# Designing a minibinder against a TusA family sulfurtransferase

The target is a sulfurtransferase TusA family protein from an Acetobacteraceae bacterium.

Target sequence: MLSFMPHHTPKNIPTAFLDARKLRCPMPSVHLRMKLDHLVPGQTLEMLGCGETALSNAKTLLAMLHYPAPETLSHDTKTDEWKILIPAKRA

Starting binder: LKELIKKLKKILKEIEEEIDEDDEDERIIKKLIKPFERLVDRIEESGGEDSEKTEKILKGMLKMAKQMLEWVKEEKKRRRRRRKKQKK

The predicted pose of the binder on its target:
Amino acid sequence: MLSFMPHHTPKNIPTAFLDARKLRCPMPSVHLRMKLDHLVPGQTLEMLGCGETALSNAKTLLAMLHYPAPETLSHDTKTDEWKILIPAKRA
Amino acid sequence: LKELIKKLKKILKEIEEEIDEDDEDERIIKKLIKPFERLVDRIEESGGEDSEKTEKILKGMLKMAKQMLEWVKEEKKRRRRRRKKQKK
Repeated sequence: MLSFMPHHTPKNIPTAFLDARKLRCPMPSVHLRMKLDHLVPGQTLEMLGCGETALSNAKTLLAMLHYPAPETLSHDTKTDEWKILIPAKRA
Repeated sequence: LKELIKKLKKILKEIEEEIDEDDEDERIIKKLIKPFERLVDRIEESGGEDSEKTEKILKGMLKMAKQMLEWVKEEKKRRRRRRKKQKK
């Protein structure tokens, strides 16, 4: 059902990565916005962060920009580290 | 809802007044403010439709805006300290 990318670079487009664990809020979301602006069309993004505040801010920003809800890949409740997968925006 | 919008608009104005356009991080914050302002304007125009979802988004936006203002004020304080130490 899912088709390949138009320029024949199929599933090998690497997922972009943002590690925002060391950034104090709101800088994780600020860096997320910058990273989103540089994604290749169709590229997904993995974001690593800490804390409920940073996660809530990221979800709010994605909703503001009309992204689908991100998928939580992991959430370590002891360290409060989380990883989300941000799907490609469909414009 | 109107109180959240008022508070958010006030904080966004304060952020713009504090931003130093020479700093790259603060320029990125300025870019982020534009979507905040646009969404607030749309919510005001619609009269606050779907108030539960709208309220959640506005609360999240307000929280982020407060954090941005605090960050910018701290950065401005750091820059004043660096300027006083310009004698290298």

All structures and binding outcomes here are computed predictions, not laboratory measurements.

## The contact faces of helices 2 and 3

Predicted binding deteriorates after L32R+M64L+W71F. In the starting binder, L32 on helix 2 rests against target V30, while on helix 3, M64 lies against target N57 and T60, and W71 covers target P26 and M27. The variant cannot be placed reliably on the target. A charged arginine beside a valine is a plausible problem, but any of the swaps could be responsible. The starting sequence remains the working design.

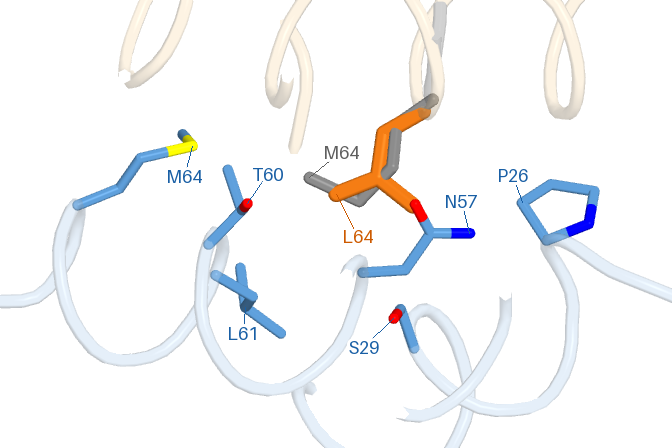
Binder M64L laid onto the earlier pose, near target P26, N57 and T60, with the old side chain gray, the new one orange and target residues blue. The close-ups each come from a single predicted structure, whose polar contacts are dashed; the text goes by what most predictions agree on, which may be fewer bonds.

If R42Y is made, the binder is expected to bind worse. R42, on binder helix 2, only grazes target H66, yet with tyrosine there the model finds no dependable binding arrangement. So faint a contact does not explain the loss. The arginine stays.

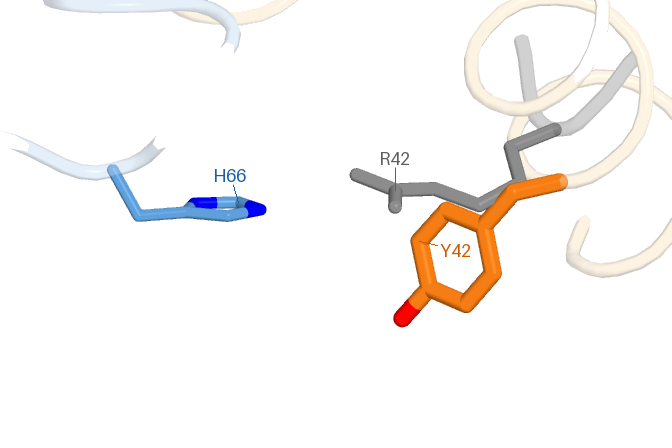
Binder R42Y beside target H66.

The L39E+Q67D+E74D design performs on par with the working design in the predictions. On helix 2, binder E39 lies against target M64 as the leucine did, and on helix 3, D74 preserves the salt bridge to target R24. Binder D67 still meets target P26 but lacks the glutamine's hydrogen bond to target N57. Either that bond is dispensable here or something else offsets its loss. None of these swaps is kept.

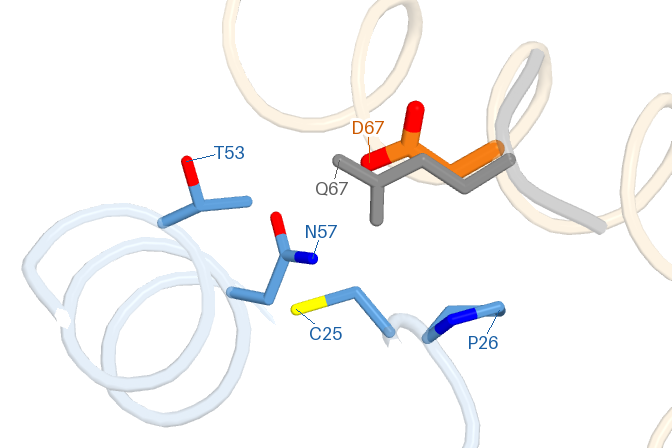
Binder Q67D with target C25, P26, T53 and N57.

Modelled binding remains comparable after E74F. This helix 3 position gives up its salt bridge to target R24 and sets an aromatic ring against the arginine instead. Binder R78 also ceases to sit near that same positive charge. The new packing and reduced repulsion may make up for the missing ion pair, but the working design keeps E74.

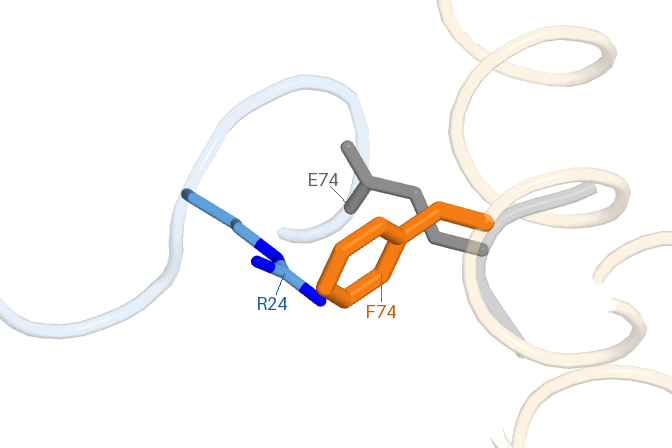
Binder E74F beside target R24.

With D25E, the binder is predicted to bind equally well. The longer acid on helix 2 maintains the contact with target M27 and reaches target H31 for a hydrogen bond. Polar groups must trade away bonds to water to pair with each other, which may be why the addition brings no clear benefit. The swap is not carried forward.

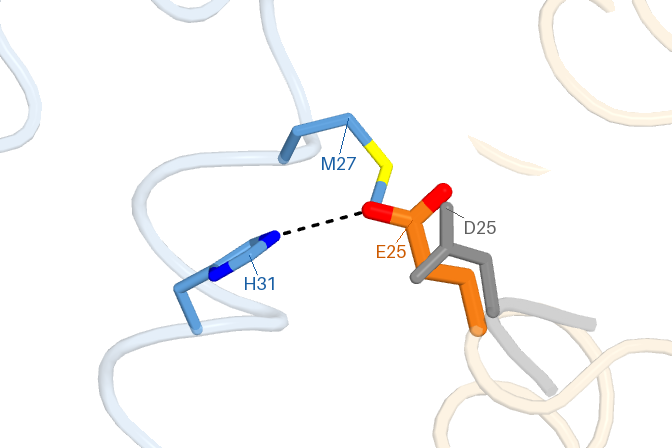
Binder D25E with target M27 and H31.

The M61Q design also comes out level with the working design in predicted binding. Binder M61 on helix 3 presses against target M64, whereas glutamine only brushes that residue and target R33, and the binder shifts position. Binder D25 gains a hydrogen bond to target H31, binder I28 also reaches that histidine, and binder I29 moves from target V30 to M27. Meanwhile, binder F36 leaves target M64, and the binder's own M64 leaves target N57. The gains and losses seem to cancel, and M61 stays.

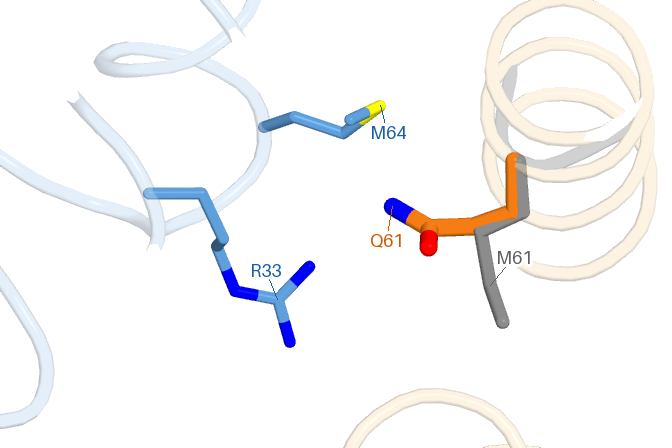
Binder M61Q near target R33 and M64, with the old binder laid onto the new pose.

## Helix 2 opposite target H31, R33 and M34

Predicted binding improves after P35T. The proline, within binder helix 2, makes only glancing contact with target R33 and M64, while threonine forms a hydrogen bond to R33. Nearby, binder K31 gains a salt bridge to target D37, though it also approaches the positive charge of target R33. The benefit may come from the new polar contacts, from restoring the backbone NH that proline denies a helix, or from both. P35T enters the working design.

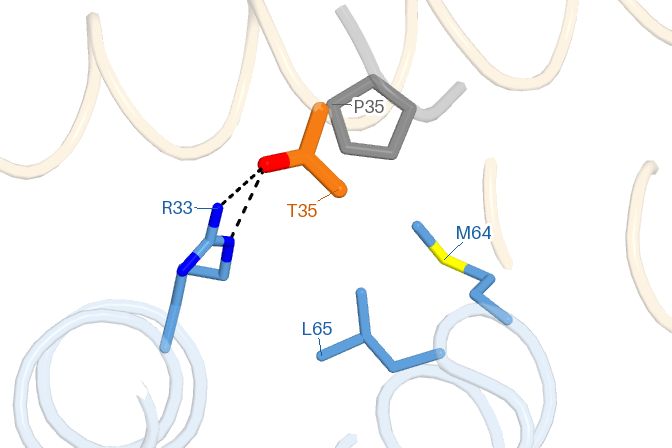
Binder P35T with target R33, M64 and L65.

If I28L is added, the binder is expected to bind better. Isoleucine at this helix 2 position sits against target V30 and M34; leucine keeps M34 and meets H31 in place of V30. The two side chains have the same size and similar hydrophobicity, so the likely explanations are shape and leucine's greater preference for helices. The working design now carries P35T+I28L.

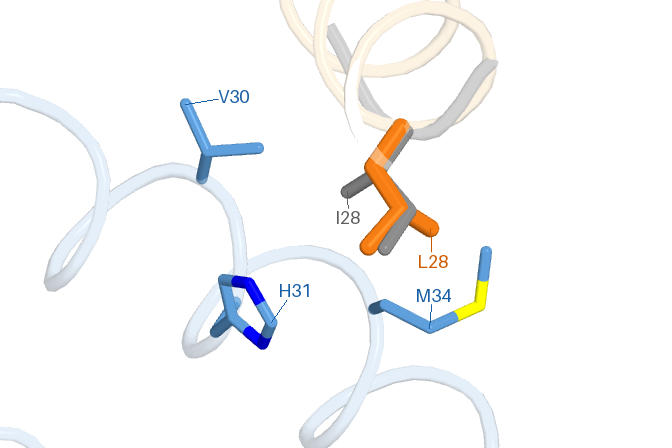
Binder I28L with target V30, H31 and M34.

## Helix 3 opposite target P26 and N57

The Q67N design performs far worse than the working design in the predictions. Asparagine has the same amide group on a side chain one carbon shorter. It still touches target P26 but loses the hydrogen bond to target N57, while binder L28 picks up target V30. Insufficient reach is a reasonable suspect. However, Q67D lost that bond too, in a combination with no net penalty, so the cost may depend on the replacement and the surrounding sequence. Q67 stays.

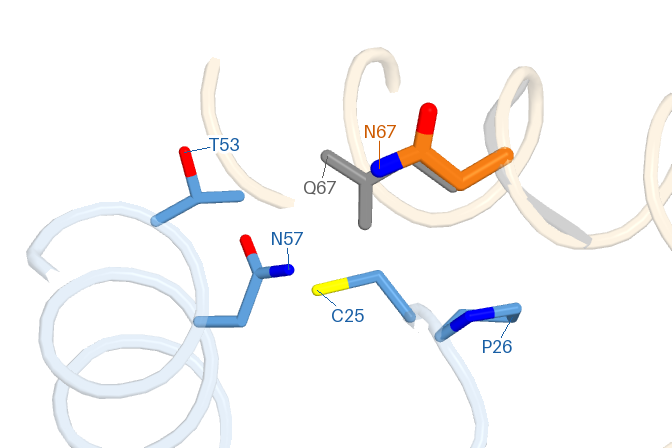
Binder Q67N with target C25, P26, T53 and N57.

Computed binding deteriorates sharply after K31S+M64D+R78Y, and no trustworthy complex emerges. The swaps remove the lysine that pairs with target D37, the methionine lying along target N57 and T60, and an arginine near target R24. Both basic residues had a like charge nearby, but any relief from removing them is evidently insufficient. Burying a short, charged aspartate in the methionine's place could be costly, although this design does not isolate that effect. All three swaps are dropped.

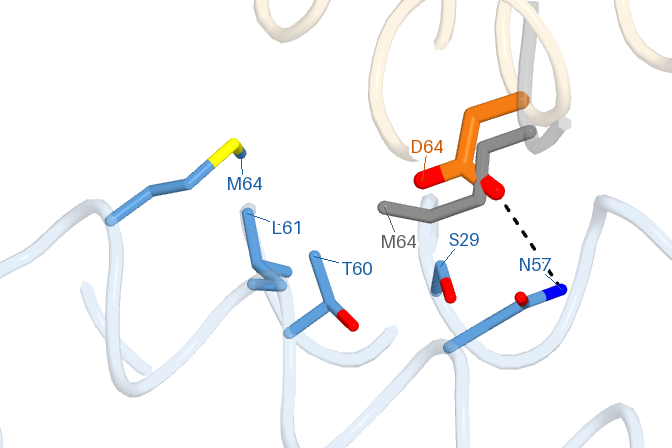
Binder M64D with target S29, N57, T60, L61 and M64.

If M64F is made alone, the binder is predicted to bind worse. The ring keeps the contact with target N57, loses T60 and reaches P26 and S29. On helix 2, binder L28 gains target V30, but binder K31 and T35 lose their packing against target D37 and R33, respectively. A rigid ring may fit this spot less well than flexible methionine and disturb the neighbouring helix's contacts. The binder keeps M64.

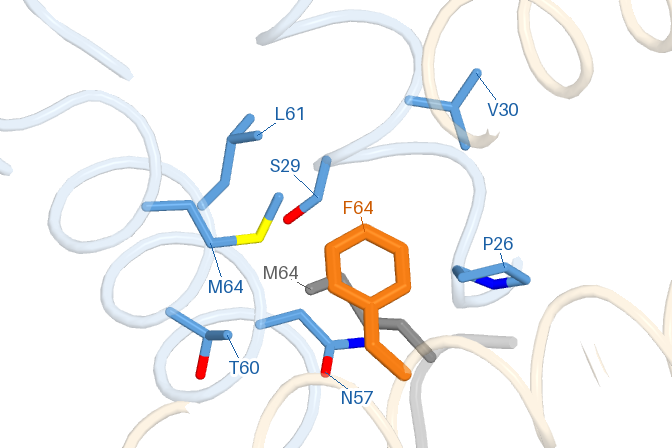
Binder M64F among target residues including P26, S29, N57 and T60.

## The surfaces around target R24, P26 and M34

Against the target, the K31V+L39A+W71F design is predicted to outperform the working design. Binder V31 gives up the lysine's salt bridge to target D37, removes a positive charge from beside target R33, and makes a nonpolar contact with target M34. Binder A39 still touches target M64, and F71 covers target R24, P26 and M27, as tryptophan does in the working design. Contact with target V30 passes from binder I29 to L28.

Trading mixed electrostatics for hydrophobic packing at position 31 is an appealing explanation, but the smaller side chains at 39 and 71 could matter just as much. All three swaps join the working design.

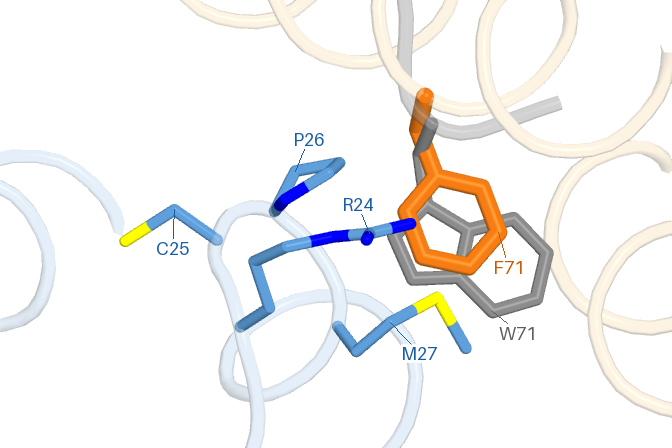
Binder W71F with target R24, C25, P26 and M27.

Predicted binding weakens after I29L+Q67N+R81A. On helix 2, binder I29 rests on target M27, whereas leucine only skims target P26 and V30. Binder N67 touches target C25 and P26 but has no hydrogen bond to N57, and position 81 on helix 3 has no consistent target contact in either form. Binder L32 gains target S29 and L61, while binder L28 and V31 lose target V30 and M34, respectively. With so much changing, the cause is unclear from this design alone, and it is set aside.

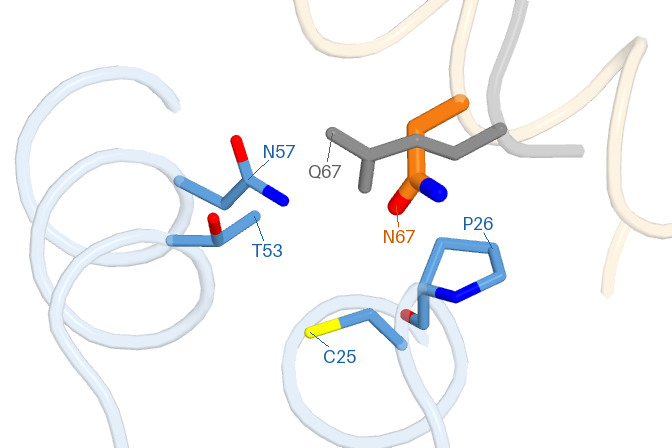
Binder Q67N, from the combined swaps, near target C25, P26, T53 and N57.

If only Q67N is made in the current working design, the binder is again expected to bind worse. Asparagine lies against target C25 and P26, and the hydrogen bond to target N57 disappears. This swap is therefore enough to cause a loss without I29L or R81A, though that does not show those two to be harmless. Glutamine is retained.

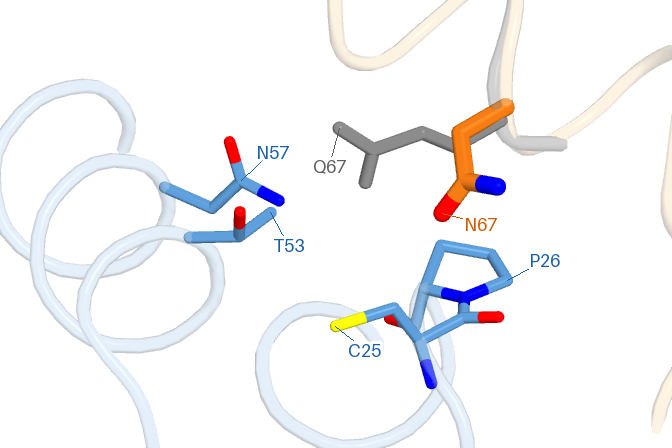
Binder Q67N alone, near target C25, P26, T53 and N57.

The I57A+F71L+E75V design falls below the working design in modelled binding. Each swap takes something from helix 3. Binder position 57 loses target A63 and is left just grazing T60. Binder L71 holds target R24 and M27 but no longer covers P26, and V75 cannot replace the glutamate's salt bridge to target R24. Elsewhere, binder L32 gains target L61, binder Q67 gains target C25, and binder L28 loses target V30. Aromatic rings often stack well on proline, so F71L may contribute, but its effect cannot be separated from the others. None is kept.

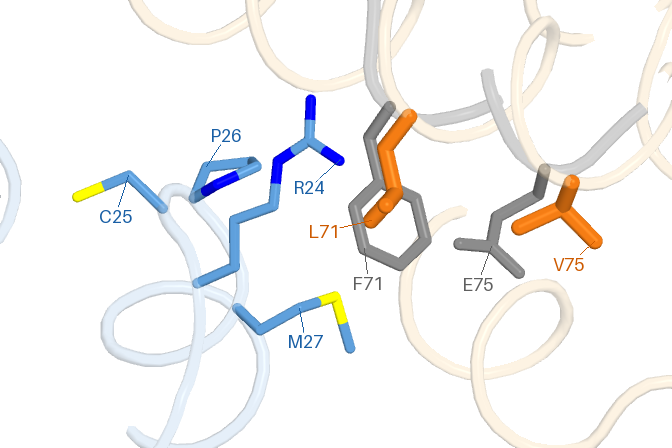
Binder F71L+E75V with target R24, C25, P26 and M27.

## The middle of helix 2

Computed binding remains comparable after V31I. Both valine and isoleucine lean on target M34, and the extra carbon finds no new partner. The position appears to accept either branched hydrophobic residue, and the working design keeps valine.

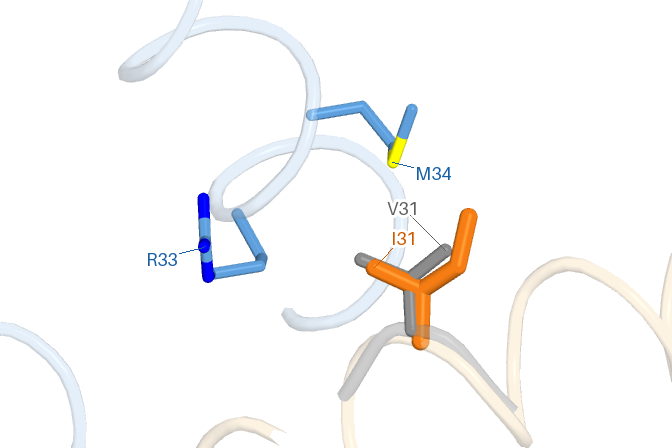
Binder V31I with target R33 and M34.

If L32N+I57F+E75D is made, the binder is predicted to bind far worse. Binder N32 still sits against target V30 and R33, but it presents a polar amide where leucine offered hydrocarbon. Binder F57 extends its contact from target A63 to T60 and M64 as well, while the shorter D75 loses the salt bridge to target R24. Binder T35 also gains target L65, and binder R42 settles against target H66 with a hydrogen bond.

Those additions do not rescue the design, and it is discarded. A poorly solvated asparagine, the missing salt bridge and crowding by the new ring are all possible causes.

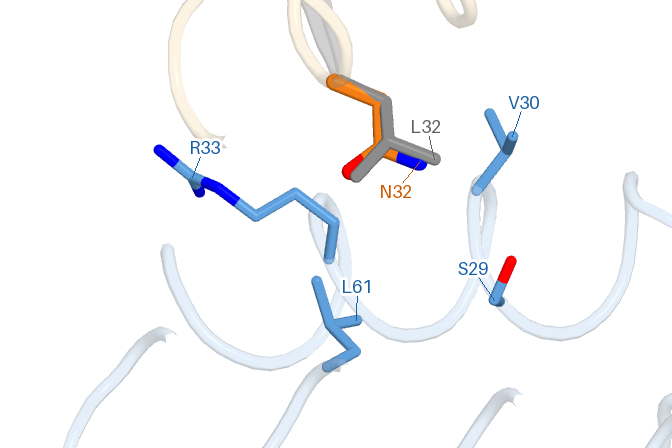
Binder L32N with target S29, V30, R33 and L61.

## The whole interface

The best design overall carries I28L+K31V+P35T+L39A+W71F. It is predicted to bind far better than the starting binder, and its interface is modelled with confidence.

Final binder: LKELIKKLKKILKEIEEEIDEDDEDERLIKVLIKTFERAVDRIEESGGEDSEKTEKILKGMLKMAKQMLEFVKEEKKRRRRRRKKQKK

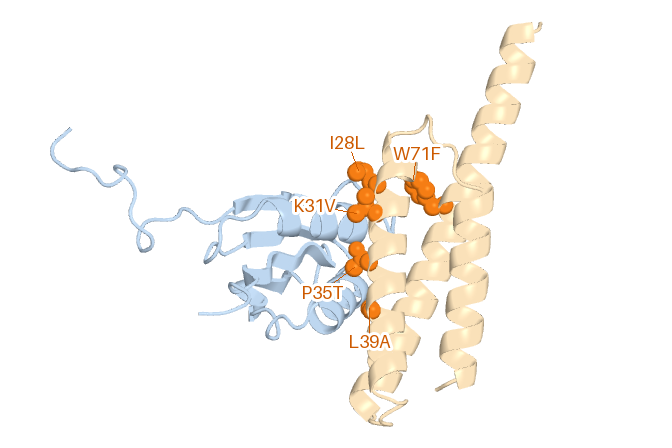
The final complex, with the target pale blue, the binder pale orange and side chains that differ from the start shown as orange spheres.

On binder helix 2, the predictions favor a hydrophobic strip of L28, I29, V31 and L32 facing target M27, V30 and M34, with T35 hydrogen bonding to target R33. Leucine at 28 and threonine at 35 are each supported by a single swap, and position 31 takes valine or isoleucine. The gain from V31, A39 and F71 belongs to the group. Binder F36, A39 and M61 gather around target M64, whose backbone accepts a hydrogen bond from binder R42.

On helix 3, the predictions favor flexible methionine at 64 against target N57 and T60, and glutamine at 67, long enough to hydrogen bond to N57. The best design also has an aromatic residue at 71 over target R24, P26 and M27, and glutamate at 75 paired with R24, although the evidence for those comes from combined swaps. Binder positions 25, 61 and 74 tolerate the replacements tried.

The clearest swaps to avoid are R42Y, M64F and Q67N, each of which lowers predicted binding on its own. Polar or charged residues at binder position 32, aspartate at 64, leucine at 71 and shorter side chains at 75 appear only in combinations predicted to bind worse, so they deserve caution even though their individual effects are unknown.